Antibody contacts on a Streptomyces cupin domain

The binder covers a patch of strands and neighbouring loops on a cupin domain-containing protein from Streptomyces. This surface offers aromatic and aliphatic side chains, exposed backbone, and a loop rich in glycine and proline.

Target sequence: MIPDDDPSRSLTVANPDDPGTTYISLVGDMYAMLVTGEQTAGRYCLIDMYVPDGGGPPPHRHDFEEMFTILEGEIEFTFRGEKHTVRAGSTINIPANAPGCVGPHAVHVHPRRPGRVLHAHR

The starting design is an antibody Fv: VH: QVQLVQSGGEVKKPGASVKVSCKASGYSIDDYPLSWVRQAPGQGLEWMGWIFAYFDRANYEQKFQGRVTMTTDTSTGTAYMELRSLTSDDTAVYYCARNVPGYGSDSGEPYEGVWGQGTTVTVSS VL: DIQLTQSPDSLAVSLGERATINCKSSQSLYNSYFGIDLLAWYQQKPGQPPKLLIYWGSNRASGVPDRFSGSGSGTDFTLTISSLQAEDVAVYYCQQDYYGLLTFGGGTKVDIK

Predicted structure:
């Protein structure tokens, strides 16, 4: 059964270049907040990330799914103790509760082009 | 070797503006956010804001909203901080800094924070 | 607004003795998504820029001597200098970036007794 529509919910159209887009930096990464958890009523968020060499958090896990779409460069991550490298054009999904996502190591395909990643989670 | 080298000291009158430069070498200024921090004589450190050169966006601390503009020139690797409508309370040493630690080093080496040498701005009549 | 309160404002410690500096945050600095405390410690000597000592609560930055250690979590953090050296005379600051915006503590001046 699909619930009735909630007309109090609004359409979100987001662009990293919009003046209102929130930018933050943590753990050596730069984040453009495209779709917030508030805008989705707690269902997911979507982040446009720039991940420099040496960026990223320490190994961690959480109780929700994470998805990363690599737009430029490549990302190194750890999944259940094993290292993986994924290049631009690929999408990865990290299952909930799985240990370890070592911060990505972007290798820029073009020296002046950033490593870009779309990141989504609940 | 990563370095941040700032422009020389300045003396300004109240109501003027000052623009401090910060030249990055040894890394691409696009790759990391850059903070601006000031310190009045005998006082603590005060964060002013930071700029994301890759996105060409800046976030300013509320106190400085409307008076500060932070920019970059990616072609020269130089960041700028302009503070307008100066008062004597703006007399301080101004620093640029790369100071957001990350984990993802290939070798697991400790993070190296980098600060510019500081630029003294004196505002007096 | 996250406030950082350092204590003491100043202390004097004999050479070779232990110096302890505390930083208390008005709210937890633990980021459960990353599994880290977003708290750093800086050293500043007169006429010099600040130097990063500790990040994420307890990680020693590059080139920082082993006598400097950070401990604590959540709202309460400690910087310890296990055996004070003459070159450690400085002002020490804690700093947080929990929401991606920075706040510094008021500073603690460390002198030789």
């Amino acid at each position: 059964m699909i619930p009735d529509d909630d007309p109090s919910r609004s359409l979100t159209v987001a662009n990293p270049d919009d003046p209102g887009t929130t930018y933050i930096s943590l753990v050596g990464d730069m984040y453009a907040m495209l779709v917030t958890g508030e805008q989705t009523a707690g269902r997911y968020c979507l982040i446009d990330m720039y991940v420099p060499d040496g960026g990223g958090p320490p190994p961690h896990r959480h109780d929700f799914e994470e998805m990363f779409t690599i737009l430029e460069g490549e990302i190194e991550f750890t999944f259940r103790g094993e290292k993986h490298t994924v290049r631009a054009g690929s999408t990865i999904n990290i299952p909930a509760n799985a240990p370890g996502c070592v911060g990505p190591h972007a290798v820029h395909v073009h020296p002046r082009r950033p490593g870009r990643v779309l990141h989504a989670h609940r | 070797q990563v370095q941040l080298v700032q422009s020389g000291g300045e003396v300004k009158k109240p109501g003027a503006s000052v623009k401090v430069s910060c030249k990055a070498s040894g890394y691409s200024i696009d790759d990391y956010p850059l903070s601006w921090v000031r310190q009045a004589p005998g006082q603590g450190l005060e964060w002013m804001g930071w700029i994301f050169a890759y996105f060409d966006r800046a976030n300013y601390e509320q106190k400085f909203q409307g008076r500060v503009t932070m920019t970059t020139d990616t072609s020269t690797g130089t960041a700028y901080m302009e503070l307008r409508s100066l008062t004597s309370d703006d007399t301080a040493v101004y620093y640029c800094a790369r100071n957001v630690p990350g984990y993802g080093s290939d070798s697991g080496e400790p993070y190296e924070g980098v600060w510019g040498q500081g630029t003294t701005v004196t505002v007096s009549s | 607004d996250i406030q950082l309160t350092q204590s003491p404002d100043s202390l004097a410690v004999s050479l070779g003795e232990r110096a302890t500096i505390n930083c208390k945050s008005s709210q937890s600095l633990y980021n459960s998504y990353f599994g880290i405390d977003l708290l750093a410690w800086y050293q500043q000597k007169p006429g010099q820029p600040p130097k990063l000592l500790i990040y994420w609560g307890s990680n020693r930055a590059s080139g920082v001597p082993d006598r400097f250690s950070g401990s604590g979590s959540g709202t309460d953090f400690t910087l310890t200098i296990s055996s004070l050296q003459a070159e450690d005379v400085a002002v020490y600051y804690c700093q947080q970036d929990y929401y991606g915006l920075l706040t510094f503590g008021g500073g603690t001046k460390v002198d030789i007794k």

All structures and changes in binding here come from computation, not measurement. Binder residues carry H: for the heavy chain or L: for the light chain, and target residues have no prefix. Numbering runs sequentially along each chain. Each trial is built on and compared with the reference, the best design so far.

Trial 1 changes H:Arg57 to Met and H:Val100 to Thr, and comes out far behind in the prediction. In the reference, the CDR-H2 arginine hydrogen-bonds to the backbone of Asp18, Pro19 and Thr21, while the CDR-H3 valine rests against Ser25 and Leu26. The variant cannot be placed reliably. Methionine lacks arginine's hydrogen-bond donors, but either edit could be responsible.

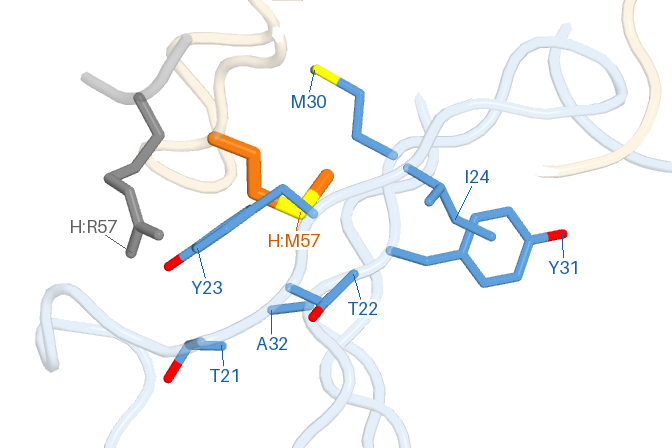
H:Arg57 to Met, overlaid on the reference pose near Thr21 and Tyr23, with the old side chain gray, the new one orange and target residues blue. These views use one predicted model apiece and draw its polar contacts as dashes; the text counts only contacts that most of the models share.

Trial 2, L:Tyr98 to Trp with L:Tyr99 to Arg, comes out behind. These CDR-L3 tyrosines only graze Leu26 and Ile24, respectively. The tryptophan finds no stable partner, and the arginine still just brushes Ile24. The cost may be indirect, since H:Asn59 loses its hydrogen bond to the Tyr23 backbone and some heavy-chain packing also disappears.

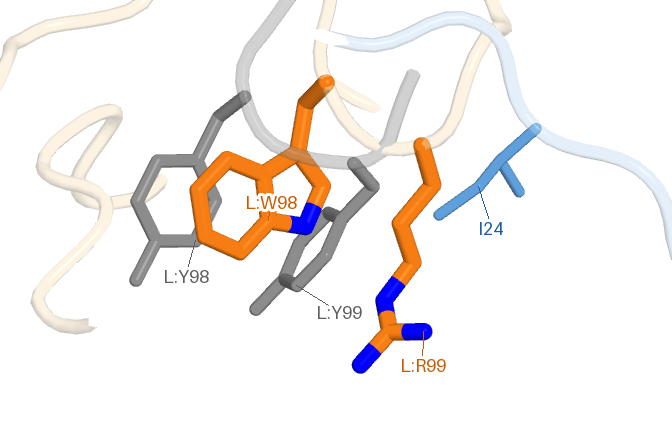
L:Tyr98 to Trp and L:Tyr99 to Arg, shown with Ile24.

Trial 3 takes H:Tyr103 to Trp, and the prediction puts it ahead. The CDR-H3 tyrosine lies along Pro57, Pro58 and Pro59, with a main-chain hydrogen bond to Gly56. Tryptophan instead covers Val27, Gly56, Pro57 and Pro58, so its broader ring plausibly bridges the two target loops better. H:Asp106 also ceases to sit near the like-charged Glu76, which may help. This design becomes the reference.

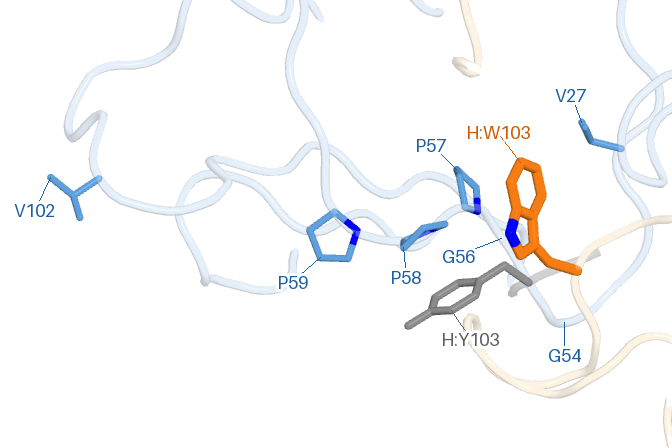
H:Tyr103 to Trp beside Val27, Gly56, Pro57 and Pro58.

In trial 4, H:Arg57 to Gly falls far behind. Glycine has no side chain to reach the backbone of Asp18, Pro19 and Thr21 or to lean on Tyr23, and no dependable pose emerges. The arginine appears to be an anchor.

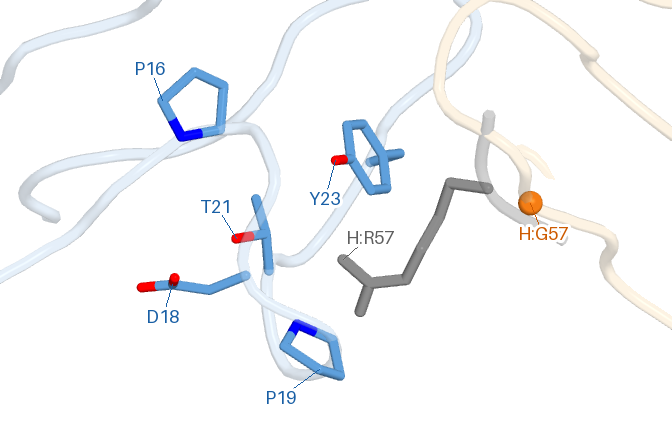
H:Arg57 to Gly near Asp18, Pro19, Thr21 and Tyr23.

Trial 5 changes H:Val100 to His and comes out behind. Valine sits against Ser25, whereas histidine scarcely reaches it, and H:Tyr54 loses contact with Arg116. A compact, branched side chain seems to fit better than a polar ring.

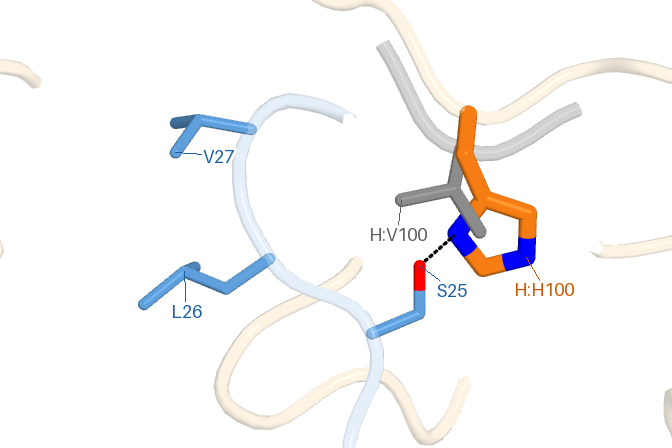
H:Val100 to His beside Ser25, Leu26 and Val27.

Trial 6, H:Trp50 to Ile, finishes about level with the reference. The CDR-H2 tryptophan touches Ser25, while isoleucine makes no lasting target contact, and H:Phe55 picks up Asp48. The large ring seems dispensable, but the reference stays unchanged.

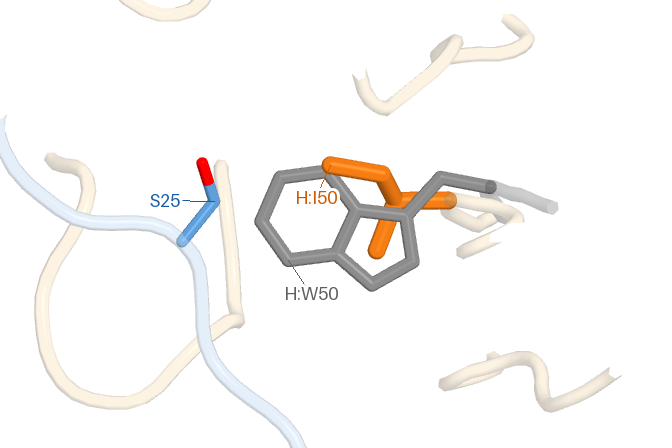
H:Trp50 to Ile, shown with Ser25.

With H:Pro101 to Trp, trial 7 lands far behind in the prediction. This CDR-H3 proline lightly touches Val27 and Gly28. Tryptophan forms a main-chain hydrogen bond with Gly28, but the binder shifts, losing the bond from H:Asp31 to Tyr50 and some packing at Ser25. The site probably has too little room for such bulk.

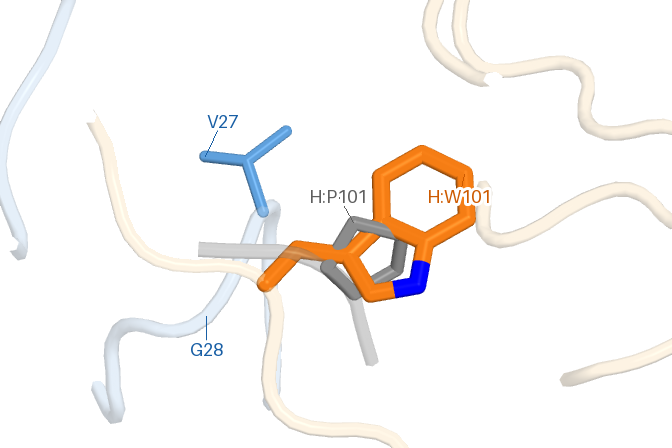
H:Pro101 to Trp near Val27 and Gly28, with the old binder overlaid on the new pose.

Trial 8 pairs H:Phe55 to Leu with L:Phe34 to Trp and comes out far behind. In CDR-H2, phenylalanine contacts Tyr23, Met30 and Tyr50, of which leucine keeps only Tyr23. In CDR-L1, tryptophan extends beyond Val27 to Leu26, Tyr31, Pro57 and His60. Wider contact in one place does not ensure a better design, though this trial cannot separate the edits.

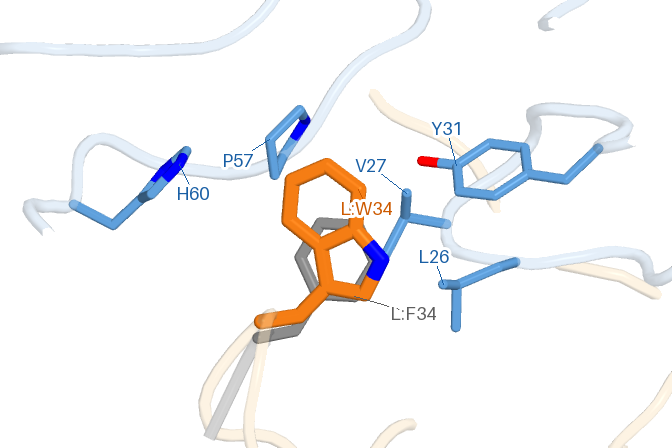
L:Phe34 to Trp among Leu26, Val27, Tyr31, Pro57 and His60.

Trial 9 combines H:Phe55 to Leu with H:Trp103 to Phe, and the prediction leaves it far behind. Both side chains shrink, one facing Tyr23, Met30 and Tyr50, the other Val27 and the proline-rich loop. Reduced packing is a reasonable guess, but there is no trustworthy pose to inspect.

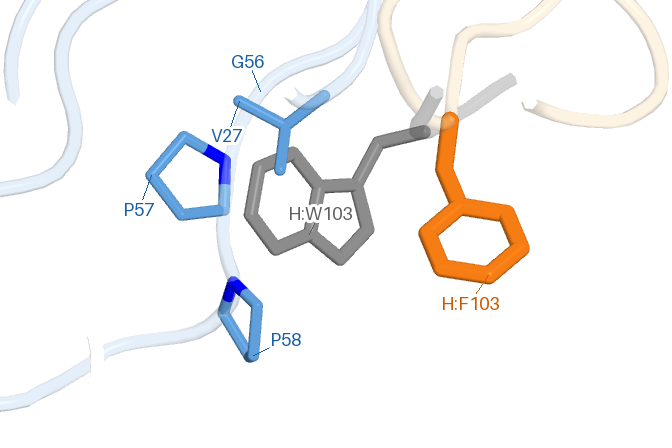
H:Trp103 to Phe, overlaid on the reference pose beside Val27, Gly56, Pro57 and Pro58.

In trial 10, H:Tyr54 to Arg and L:Phe34 to Thr together come out far behind. The CDR-H2 tyrosine touches Tyr50 and Arg116 and hydrogen-bonds to Glu72. Arginine bonds to Tyr50 and reaches Pro114, but gives up Glu72 and Arg116. Threonine keeps the Val27 contact and adds Leu26. Positive charge near Arg116 may be costly, as may the loss of either aromatic ring.

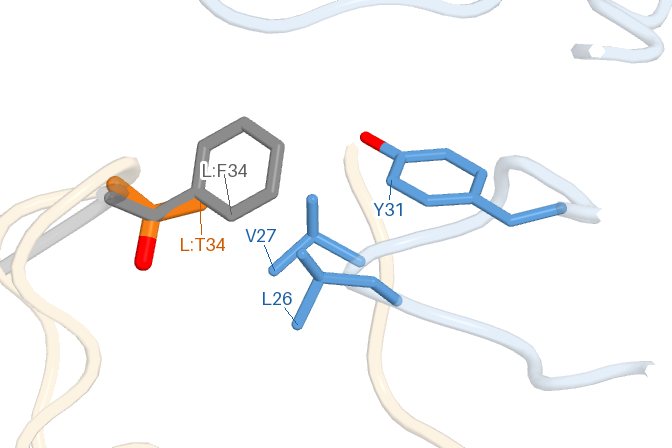
L:Phe34 to Thr near Leu26, Val27 and Tyr31.

Trial 11, H:Asp30 to Tyr with H:Phe55 to Leu, ends far behind. The CDR-H1 aspartate only skims Met30 and Tyr50, both of which the phenylalanine presses against. The variant has no reliable placement, so its contacts offer no explanation, although the recurring leucine is a suspect.

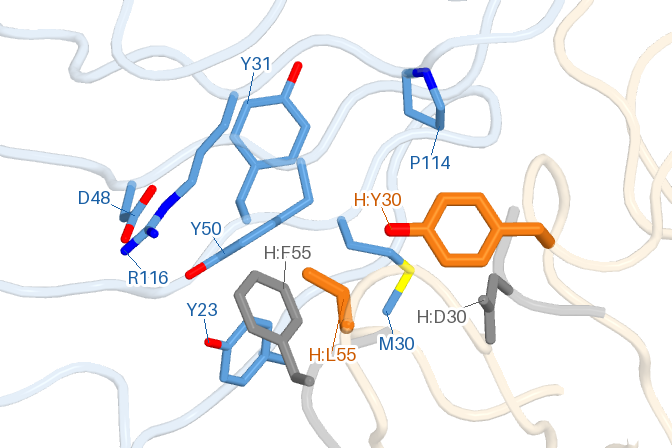
H:Asp30 to Tyr and H:Phe55 to Leu near Tyr23, Met30 and Tyr50.

Trial 12 changes H:Arg57 to Tyr and comes out far behind in the prediction. Again no convincing pose forms. Tyrosine is large but cannot reproduce arginine's spread of hydrogen bonds to the loop around Pro19, which suggests that size alone is insufficient.

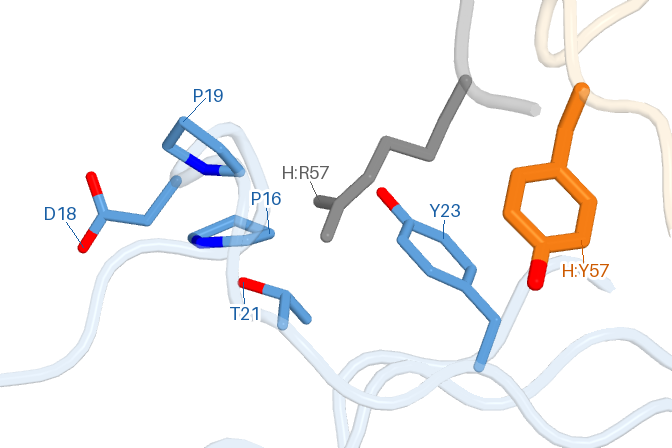
H:Arg57 to Tyr near Asp18, Pro19, Thr21 and Tyr23.

H:Phe52 to Tyr puts trial 13 far behind. This CDR-H2 ring lies against Tyr23, Ile24 and Met30, and tyrosine retains only Met30. The hydrogen bonds from H:Tyr54 to Glu72 and from H:Asn59 to Tyr23 also vanish. The added hydroxyl probably disturbs a snug, nonpolar fit.

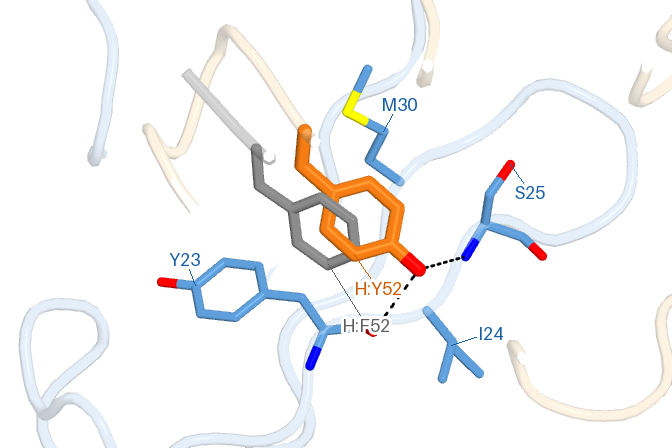
H:Phe52 to Tyr beside Tyr23, Ile24, Ser25 and Met30.

Trial 14 makes the edit H:Phe55 to Leu alone, and it comes out far behind. Leucine keeps Tyr23 and Tyr50 but loses Met30, the binder moves, and H:Phe52 leaves Tyr23 and Ile24. The flat ring appears to support its neighbours' packing. This edit could account for trials 8, 9 and 11, leaving the effects of its partner edits unresolved.

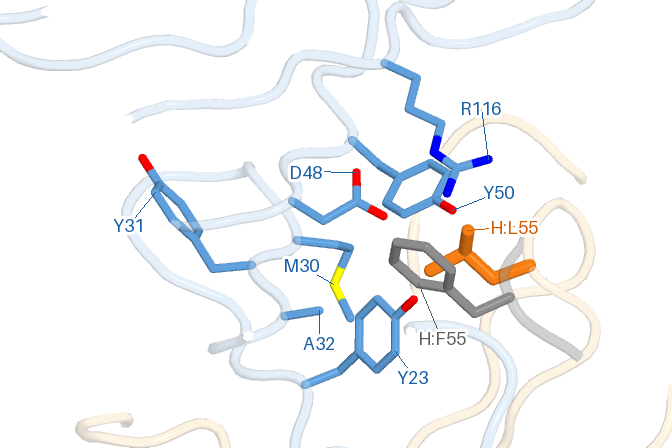
H:Phe55 to Leu among Tyr23, Met30, Asp48 and Tyr50.

Trial 15, H:Phe55 to Trp, is also far behind in the prediction. Tryptophan retains Tyr23, Met30 and Tyr50 and adds Tyr31 and Ala32, yet H:Phe52 again leaves Tyr23 and Ile24. Since smaller and larger replacements both disrupt this neighbour, the site seems to select for phenylalanine's shape.

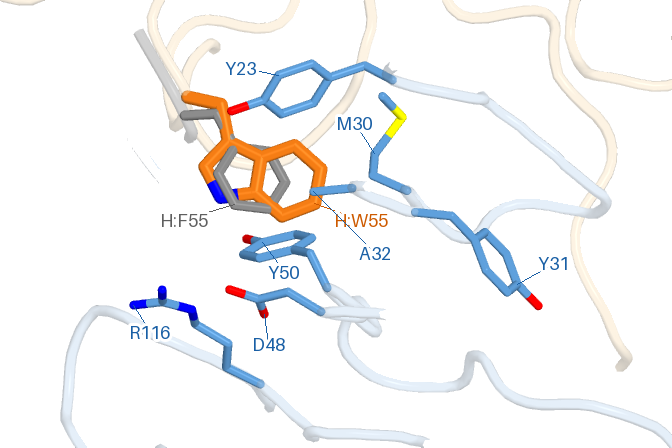
H:Phe55 to Trp among Tyr23, Met30, Tyr31, Ala32 and Tyr50.

Trial 16 joins H:Phe52 to Ala with H:Arg57 to Tyr and falls far behind. The edits remove the ring against Tyr23, Ile24 and Met30 along with the arginine that grips the loop backbone, and the pose becomes uncertain. The tyrosine edit is already very costly alone, so alanine's share is unknown.

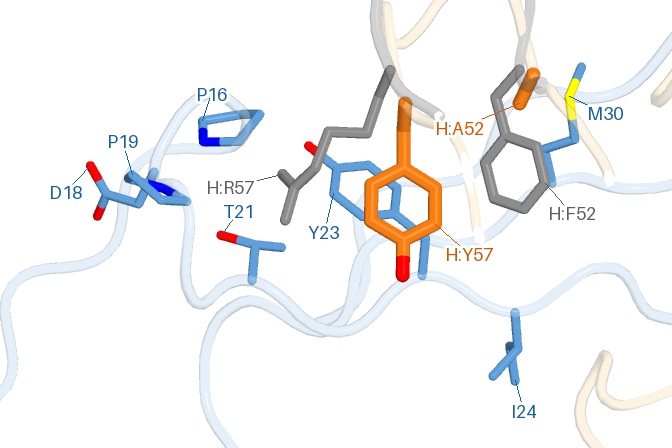
H:Phe52 to Ala and H:Arg57 to Tyr near Asp18, Pro19, Tyr23 and Met30.

Trial 17 changes H:Pro33 to Leu and H:Trp50 to Ile, and comes out ahead in the prediction. In CDR-H1, leucine keeps proline's contacts with Ser25 and Met30 and adds Gly28, while isoleucine only brushes Ser25, where tryptophan rests in the reference. Elsewhere, H:Tyr54 gains Met30 and L:Tyr99 gains Leu26. Because the isoleucine edit alone is about level, the gain likely comes from leucine, possibly using space that the smaller isoleucine frees. Both edits are kept.

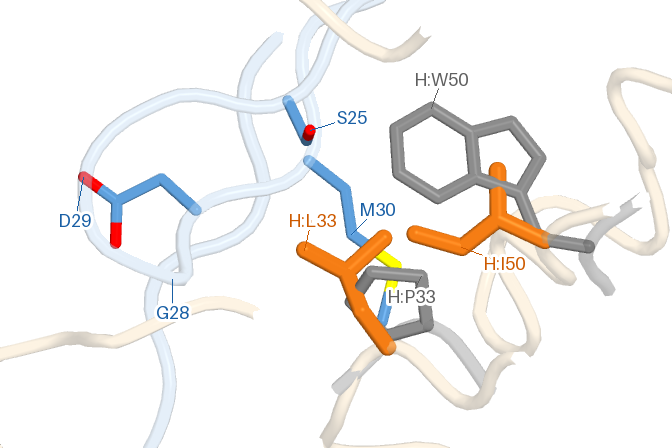
H:Pro33 to Leu and H:Trp50 to Ile beside Ser25, Gly28 and Met30.

The best design overall carries H:Pro33 to Leu, H:Trp50 to Ile and H:Tyr103 to Trp. It comes out far ahead of the start in the prediction, with moderate confidence in its modelled interface.

Final sequence: VH: QVQLVQSGGEVKKPGASVKVSCKASGYSIDDYLLSWVRQAPGQGLEWMGIIFAYFDRANYEQKFQGRVTMTTDTSTGTAYMELRSLTSDDTAVYYCARNVPGWGSDSGEPYEGVWGQGTTVTVSS VL: DIQLTQSPDSLAVSLGERATINCKSSQSLYNSYFGIDLLAWYQQKPGQPPKLLIYWGSNRASGVPDRFSGSGSGTDFTLTISSLQAEDVAVYYCQQDYYGLLTFGGGTKVDIK

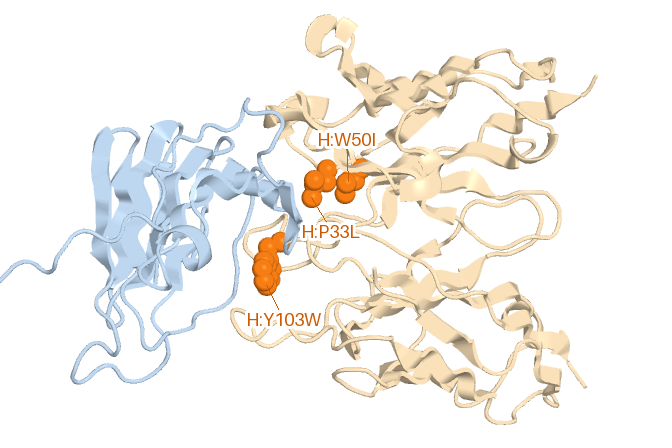
The final complex, with the target pale blue, the binder pale orange and side chains that differ from the start as orange spheres.

Against this target, the predictions favor a closely fitted aromatic core, with H:Phe52 and H:Phe55 on the strand surface around Tyr23 and Met30, and H:Arg57 donating hydrogen bonds to the adjacent loop backbone. They also favor a broad ring at H:103 spanning Val27 and the proline-rich loop, leucine at H:33 alongside isoleucine at H:50, and compact residues at H:100 and H:101. H:Asp31, H:Tyr54 and L:Tyr33 add modelled hydrogen bonds to Tyr50, Glu72 and Glu66, respectively, though no trial isolates their value.

The predictions argue against replacing H:Arg57, adding a hydroxyl at H:52, resizing H:Phe55, or putting bulky rings at H:100 and H:101. Extra contact seems to help only when the existing aromatic core stays seated.